The binder covered a surface of the HTH domain-containing protein from Lactobacillus formed by helices, adjoining loops and a short strand. This surface was rich in lysine and arginine, with small polar residues and a tryptophan among them.

Target sequence: MLNTEQKLNKTELATALHVSQTTLWRAIKENKKKAKKYNLHRCPEHATYSTGRKYFYAREMEIWLDEISNFVPDK

Starting minibinder, 75 residues: MSALEEFLAELTPEEKAEFSPEIVEFIERVMKIPEGSPKRKELDELVLDLIDANPDGDYKAYDRIAKQIRAALAQ

The predicted pose of the binder on its target:
């Protein structure tokens, strides 16, 4: 319902998710590798057109981080 | 501590060793700028964005962000 979330950079996202910037960086990096390896949903990162700098929404990032983290391959 | 310093403080030596020489140089130059200044705050976030782009292999984003860092450091 509340999809009026602020656009966050990674530092602000870490605060919103109650983790350190480094923990978040590690989690995103590992989840991107796993998602690519198993063809799972891509990180819902967004880019500012004029700069290429990334921004995030906390709700969808939390959902994605949880989804990829919990994925277990059959073997 | 600045956002960049906080991020770096939790990294292992192995994680730091993954940084390209250009990223190391940018970190060193940014650390010389007074903490708390608007220029330092901008550069901290740009370098963090660059580090994030580098692990993804997203060379277009990397090049755009690196150009912005070089421009800001030249000011």
């Amino acid at each position: 319902m509340l999809n009026t979330e602020q656009k966050l950079n990674k530092t602000e996202l870490a605060t919103a998710l109650h983790v350190s910037q480094t923990t978040l960086w590690r989690a995103i990096k590992e989840n991107k590798k796993k998602a690519k390896k198993y063809n799972l949903h891509r990180c819902p990162e967004h880019a500012t057109y004029s700069t290429g700098r990334k921004y995030f929404y906390a709700r969808e990032m939390e959902i994605w981080l949880d989804e990829i983290s919990n994925f277990v391959p059959d073997k | 501590m600045s956002a960049l310093e906080e991020f770096l403080a939790e990294l292992t030596p192995e994680e730091k060793a993954e940084f390209s020489p250009e990223i190391v140089e940018f970190i060193e130059r940014v650390m010389k700028i007074p903490e708390g200044s608007p220029k330092r705050k901008e550069l901290d976030e740009l370098v963090l964005d660059l580090i994030d782009a580098n692990p993804d292999g997203d060379y277009k984003a990397y090049d755009r962000i690196a150009k912005q860092i070089r421009a800001a450091l030249a000011q």

Every structure and outcome described here was a computed view of the interface, with no laboratory measurement behind it. Each step made one change to the parent, the best design up to that point.

The first step changed F to W at position 7 in binder helix 1, where F7 lay against target Q21, T22 and W25 and made a backbone hydrogen bond to T22. The predicted interface was far worse than the parent's. W7 kept the same contacts, so they did not explain the loss, although the larger ring may have fitted poorly.

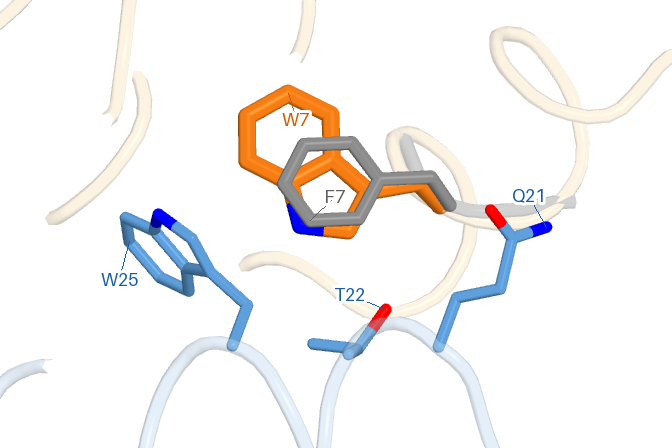
F to W at position 7, with the old side chain in gray, the new one in orange and target Q21, T22 and W25 in blue. Here and below, any dashes link polar atoms that lie close in one sampled model; the text follows the consensus of the predictions, so the two can differ.

Next came E to D at position 10 in helix 1. E10 hydrogen-bonded to target S20, touched T22 and made a backbone hydrogen bond to R26. Predicted affinity fell relative to the parent. D10 lost the S20 bond, probably because it was one carbon shorter, and binder I51 lost contact with target W25.

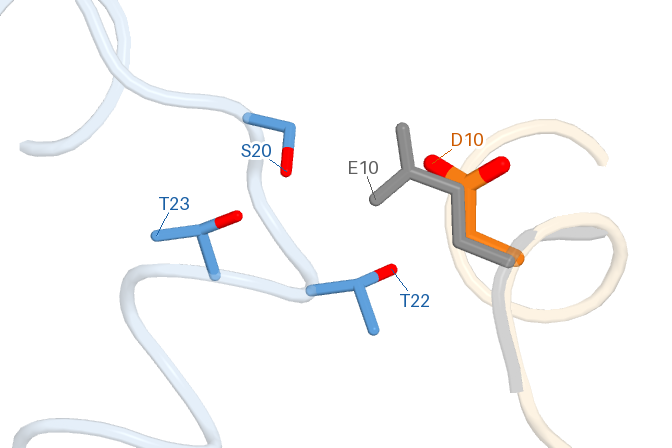
E to D at position 10, with target S20, T22 and T23.

Step three changed L to V at position 48 in helix 4, where L48 only grazed target T11 and Q21. Modelled binding went down sharply. V48 had no steady target contact, and hydrogen bonds from binder A3 to target Q21 and binder E45 to target T11 disappeared. Leucine may have helped hold those binder residues in place.

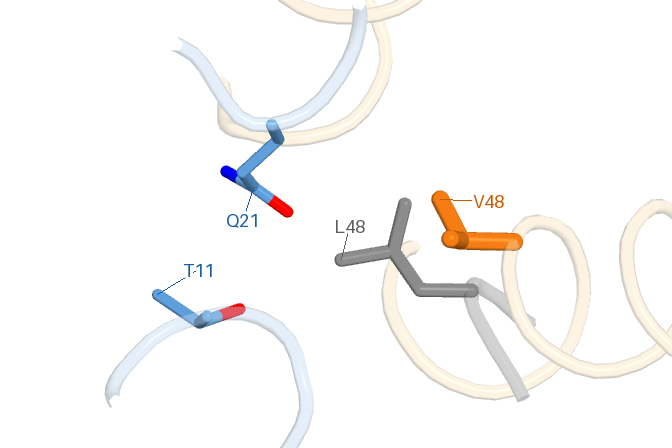
L to V at position 48, with target T11 and Q21.

Step four changed E to Q at position 45 in helix 4, where the glutamate hydrogen-bonded to target N9 and T11. Grafting this onto the parent improved its predicted grip, and Q45 was carried forward. Both bonds remained, while binder I51 left target W25 and binder R64 lost its bond to the target S50 backbone. No new contact explained the gain, but a neutral amide may be easier to shield from water than a charge.

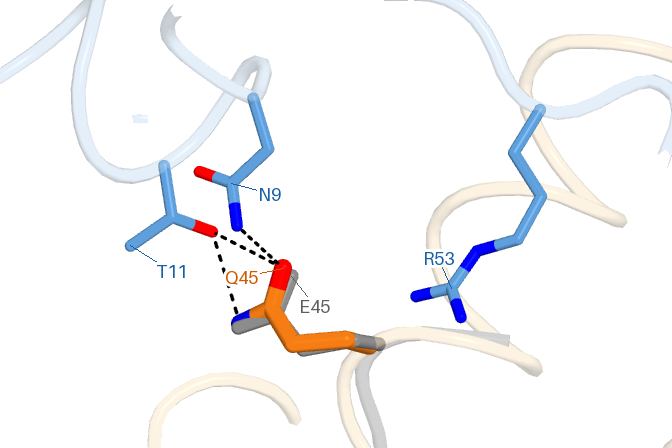
E to Q at position 45, with target N9, T11 and R53.

The binder was then altered by Q to R at position 45, replacing the amide bonded to target N9 and T11. Its modelled grip was greatly loosened. R45 made neither bond and sat near target R53, suggesting charge repulsion. Binder A3, L46 and R64 also lost contacts, though binder E18 gained a salt bridge to target K29.

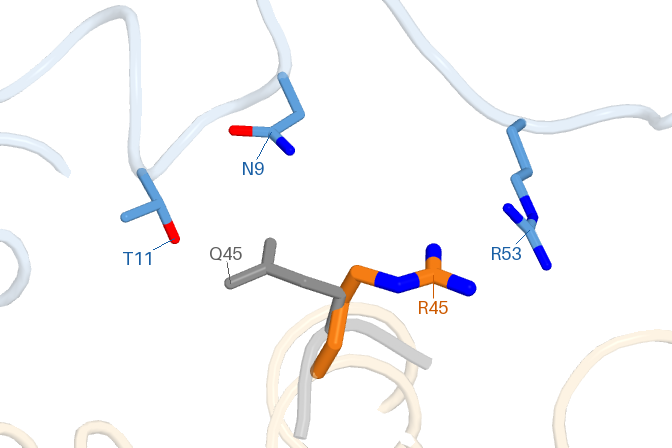
Q to R at position 45, with target N9, T11 and R53.

Step six changed E to H at position 15 in helix 2, where E15 rested on target W25 and formed a salt bridge with R26. The computed binding verdict was strongly unfavorable. The variant could not be placed reliably on the target, plausibly because histidine lacked the negative charge that paired with R26.

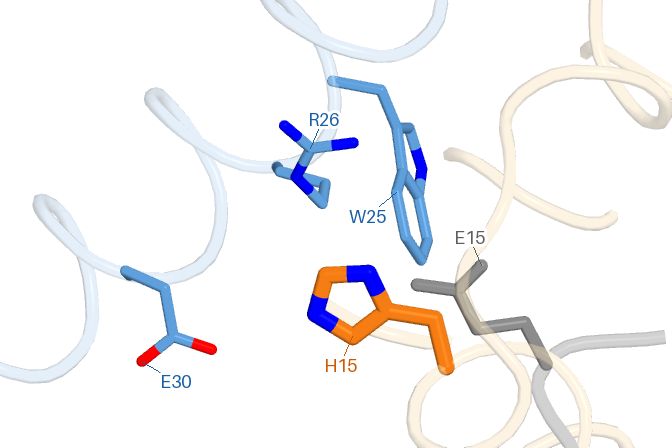
E to H at position 15, with target W25, R26 and E30.

Step seven replaced the same partner of target W25 and R26, changing E to M at position 15. The predicted interface was far poorer than the parent's, and again no dependable binding arrangement emerged. Methionine can pack against tryptophan, so the two results suggested that the charge mattered here.

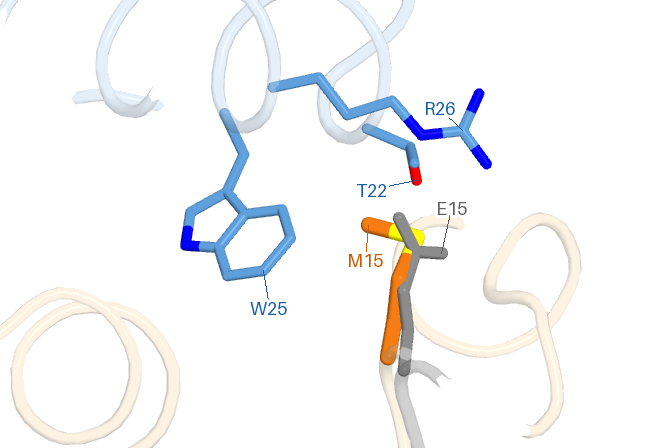
E to M at position 15, with target T22, W25 and R26.

Step eight changed P to T at position 55 in helix 4, where proline had no lasting target contact. Predicted affinity rose, and T55 joined Q45 in the parent. T55 hydrogen-bonded to target W25 and packed against W25 and K29. Binder R64 traded its bond to the target Y49 backbone and its packing on T51 for a bond to the T51 backbone, while binder D56 lost a salt bridge to target K54. The threonine's contacts probably helped, as may the removal of proline from a helix.

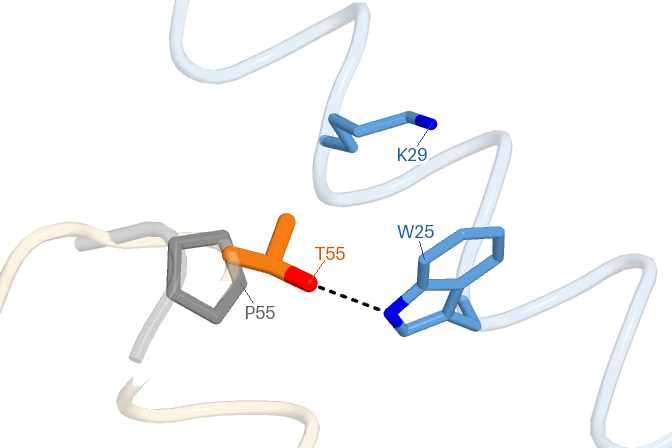
P to T at position 55, with target W25 and K29.

Next was E to Q at position 42 in helix 4, where E42 formed a salt bridge with target R53. Computed binding went down. Q42 made no steady contact, and a new bridge from binder E18 to target K29 apparently did not compensate. Unlike the glutamate at binder position 45, this one had a positive partner and seemed to need its charge.

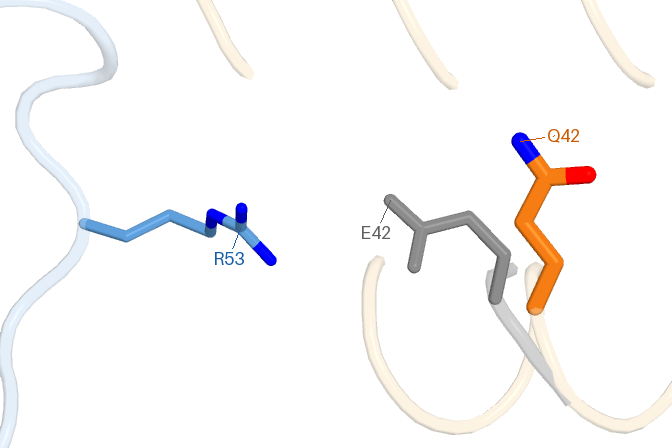
E to Q at position 42, with target R53.

Step ten changed F to R at position 7, replacing the ring that lay against target Q21, T22 and W25. Placing this in the parent greatly loosened its predicted grip. No reliable bound structure was obtained, and a flexible, charged chain was presumably a poor substitute for the ring on an already positive surface.

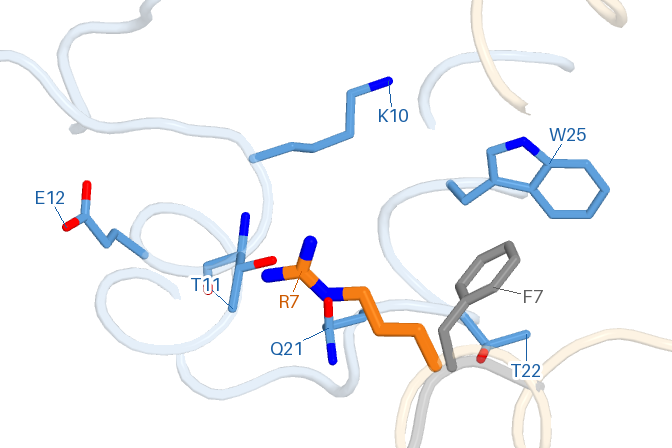
F to R at position 7, laid onto the earlier design's pose, with target K10, T11, E12, Q21, T22 and W25.

The binder was next altered by K to R at position 60 in helix 5, where lysine made no persistent target contact. Its modelled grip stayed about as it was, and K60 was retained. Arginine did not engage the target either, consistent with a conservative swap outside the interface.

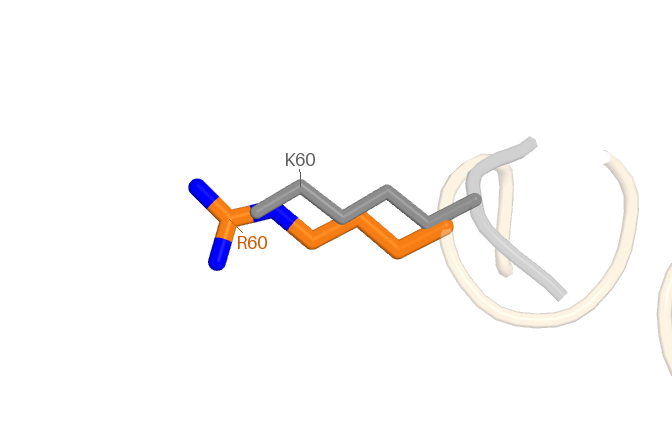
K to R at position 60, with no target residue close enough to draw.

Step twelve changed L to Y at position 46 in helix 4, where L46 leaned on target R53. The predicted binding verdict was roughly neutral, and L46 stayed. Tyrosine touched the same residue, so its ring and hydroxyl seemed to add little.

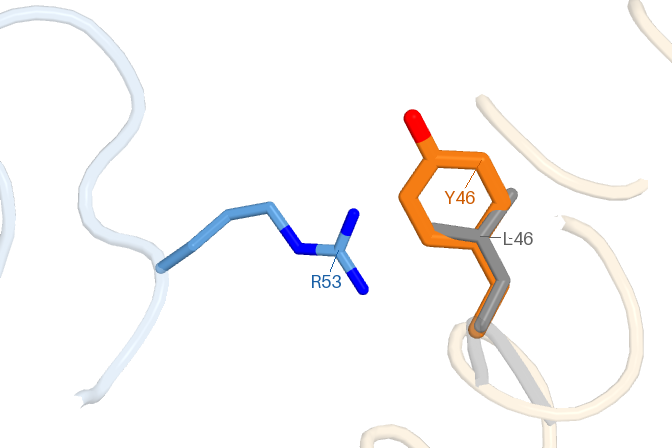
L to Y at position 46, with target R53.

Step thirteen changed E to I at position 10, where glutamate contacted target S20, T22 and R26. The computed interface was worse than the parent's. I10 kept the T22 and R26 contacts but lost the S20 hydrogen bond. Binder E18 and D58 gained salt bridges to target K29 and K54, while binder L11 and R64 lost contacts with target T22 and T51. Both replacements at this position lacked the S20 bond, making that a likely common cause.

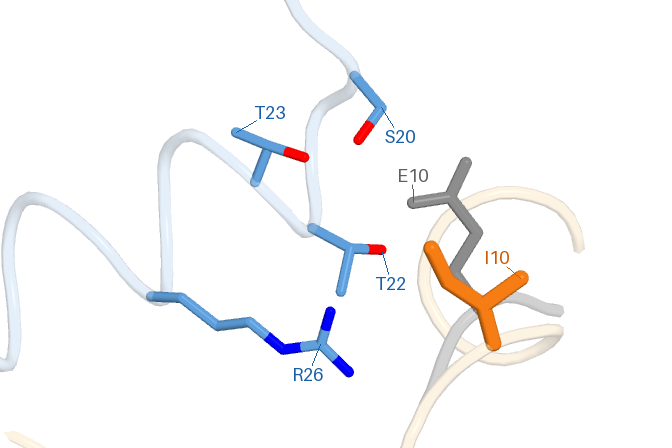
E to I at position 10, with target S20, T22, T23 and R26.

Then came T to D at position 12, in the loop after helix 1, where threonine just brushed target R26. Predicted affinity fell steeply. D12 brushed R26 in the same way, so the contacts offered no explanation.

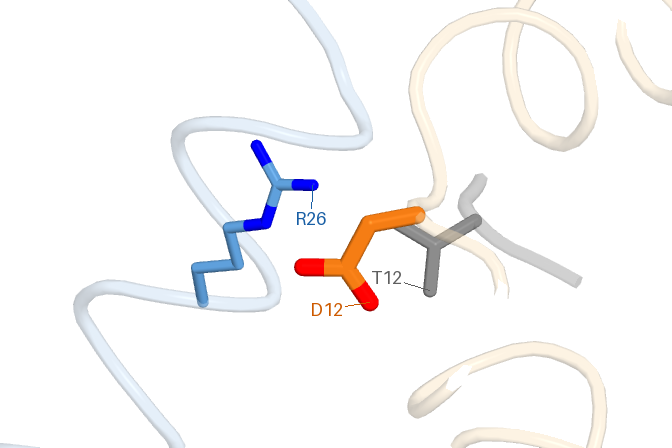
T to D at position 12, with target R26.

Step fifteen changed R to L at position 64 in helix 5, where R64 hydrogen-bonded to the backbone of target T51. Modelled binding went up, and L64 was carried forward. Leucine packed against target T51 and G52, binder A61 gained contact with G52, and binder I65 with G52 and R53. The shorter, uncharged side chain may have let the helix settle onto the target strand.

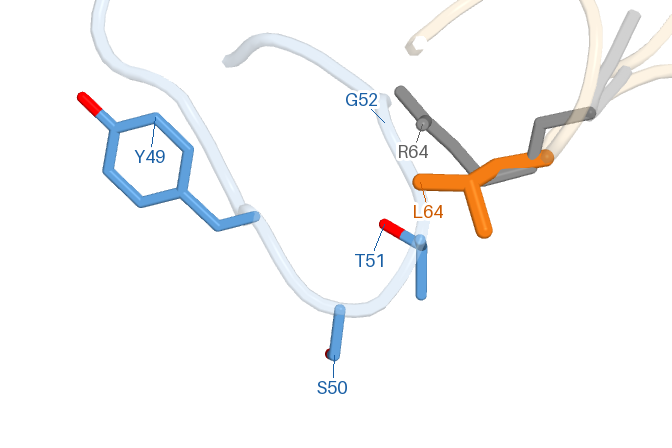
R to L at position 64, with target Y49, S50, T51 and G52.

Step sixteen changed I to P at position 65 in helix 5, where I65 now rested on target G52 and R53. Introducing this into the parent greatly weakened its predicted grip. P65 held no steady contact, binder L46 left target R53, and binder A61 and L64 left G52. Proline probably distorted the helix as well as removing the isoleucine's packing.

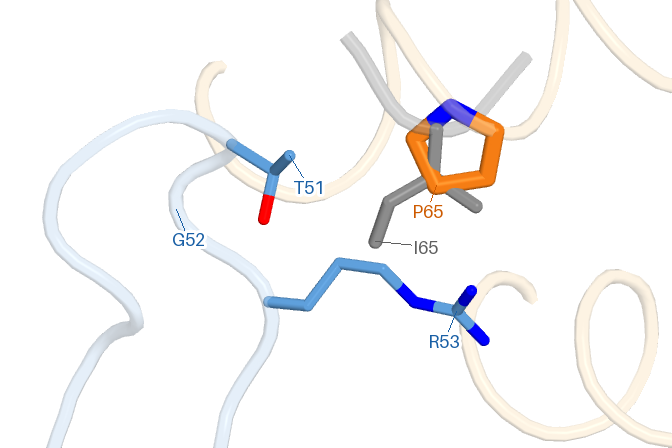
I to P at position 65, with target T51, G52 and R53.

The best design combined E to Q at position 45, P to T at position 55 and R to L at position 64. It was predicted to bind far better than the starting design, with a confidently modelled interface.

Final sequence: MSALEEFLAELTPEEKAEFSPEIVEFIERVMKIPEGSPKRKELDQLVLDLIDANTDGDYKAYDLIAKQIRAALAQ

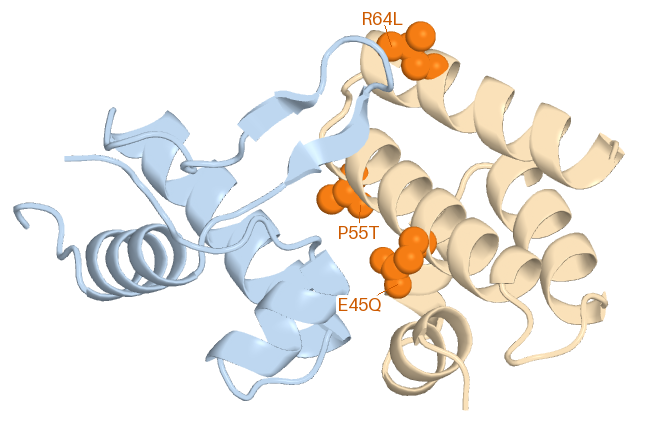
The final complex, with the target in pale blue, the binder in pale orange and the side chains that differ from the start as orange spheres.

Around target S20 to R26, the predictions favored a binder with phenylalanine at position 7, glutamates at 10 and 15 to reach S20 and R26, and threonine at 55 to engage W25. Target N9 and T11 were best served by a neutral amide at binder position 45, and target R53 by an acid at 42 with leucine or tyrosine at 46. Along target T51 to R53, the predictions favored nonpolar packing from binder L64 and I65. Binder D49, D52 and D56 paired with target R53, K10 and K32, although these positions were not varied.

The predictions argued against tryptophan or arginine at binder position 7, shortening or removing the acid at 10, removing it at 15 or 42, a positive charge at 45 and proline at 65. They also favored keeping binder T12 and L48, whose replacements were costly despite how lightly those residues touched the target.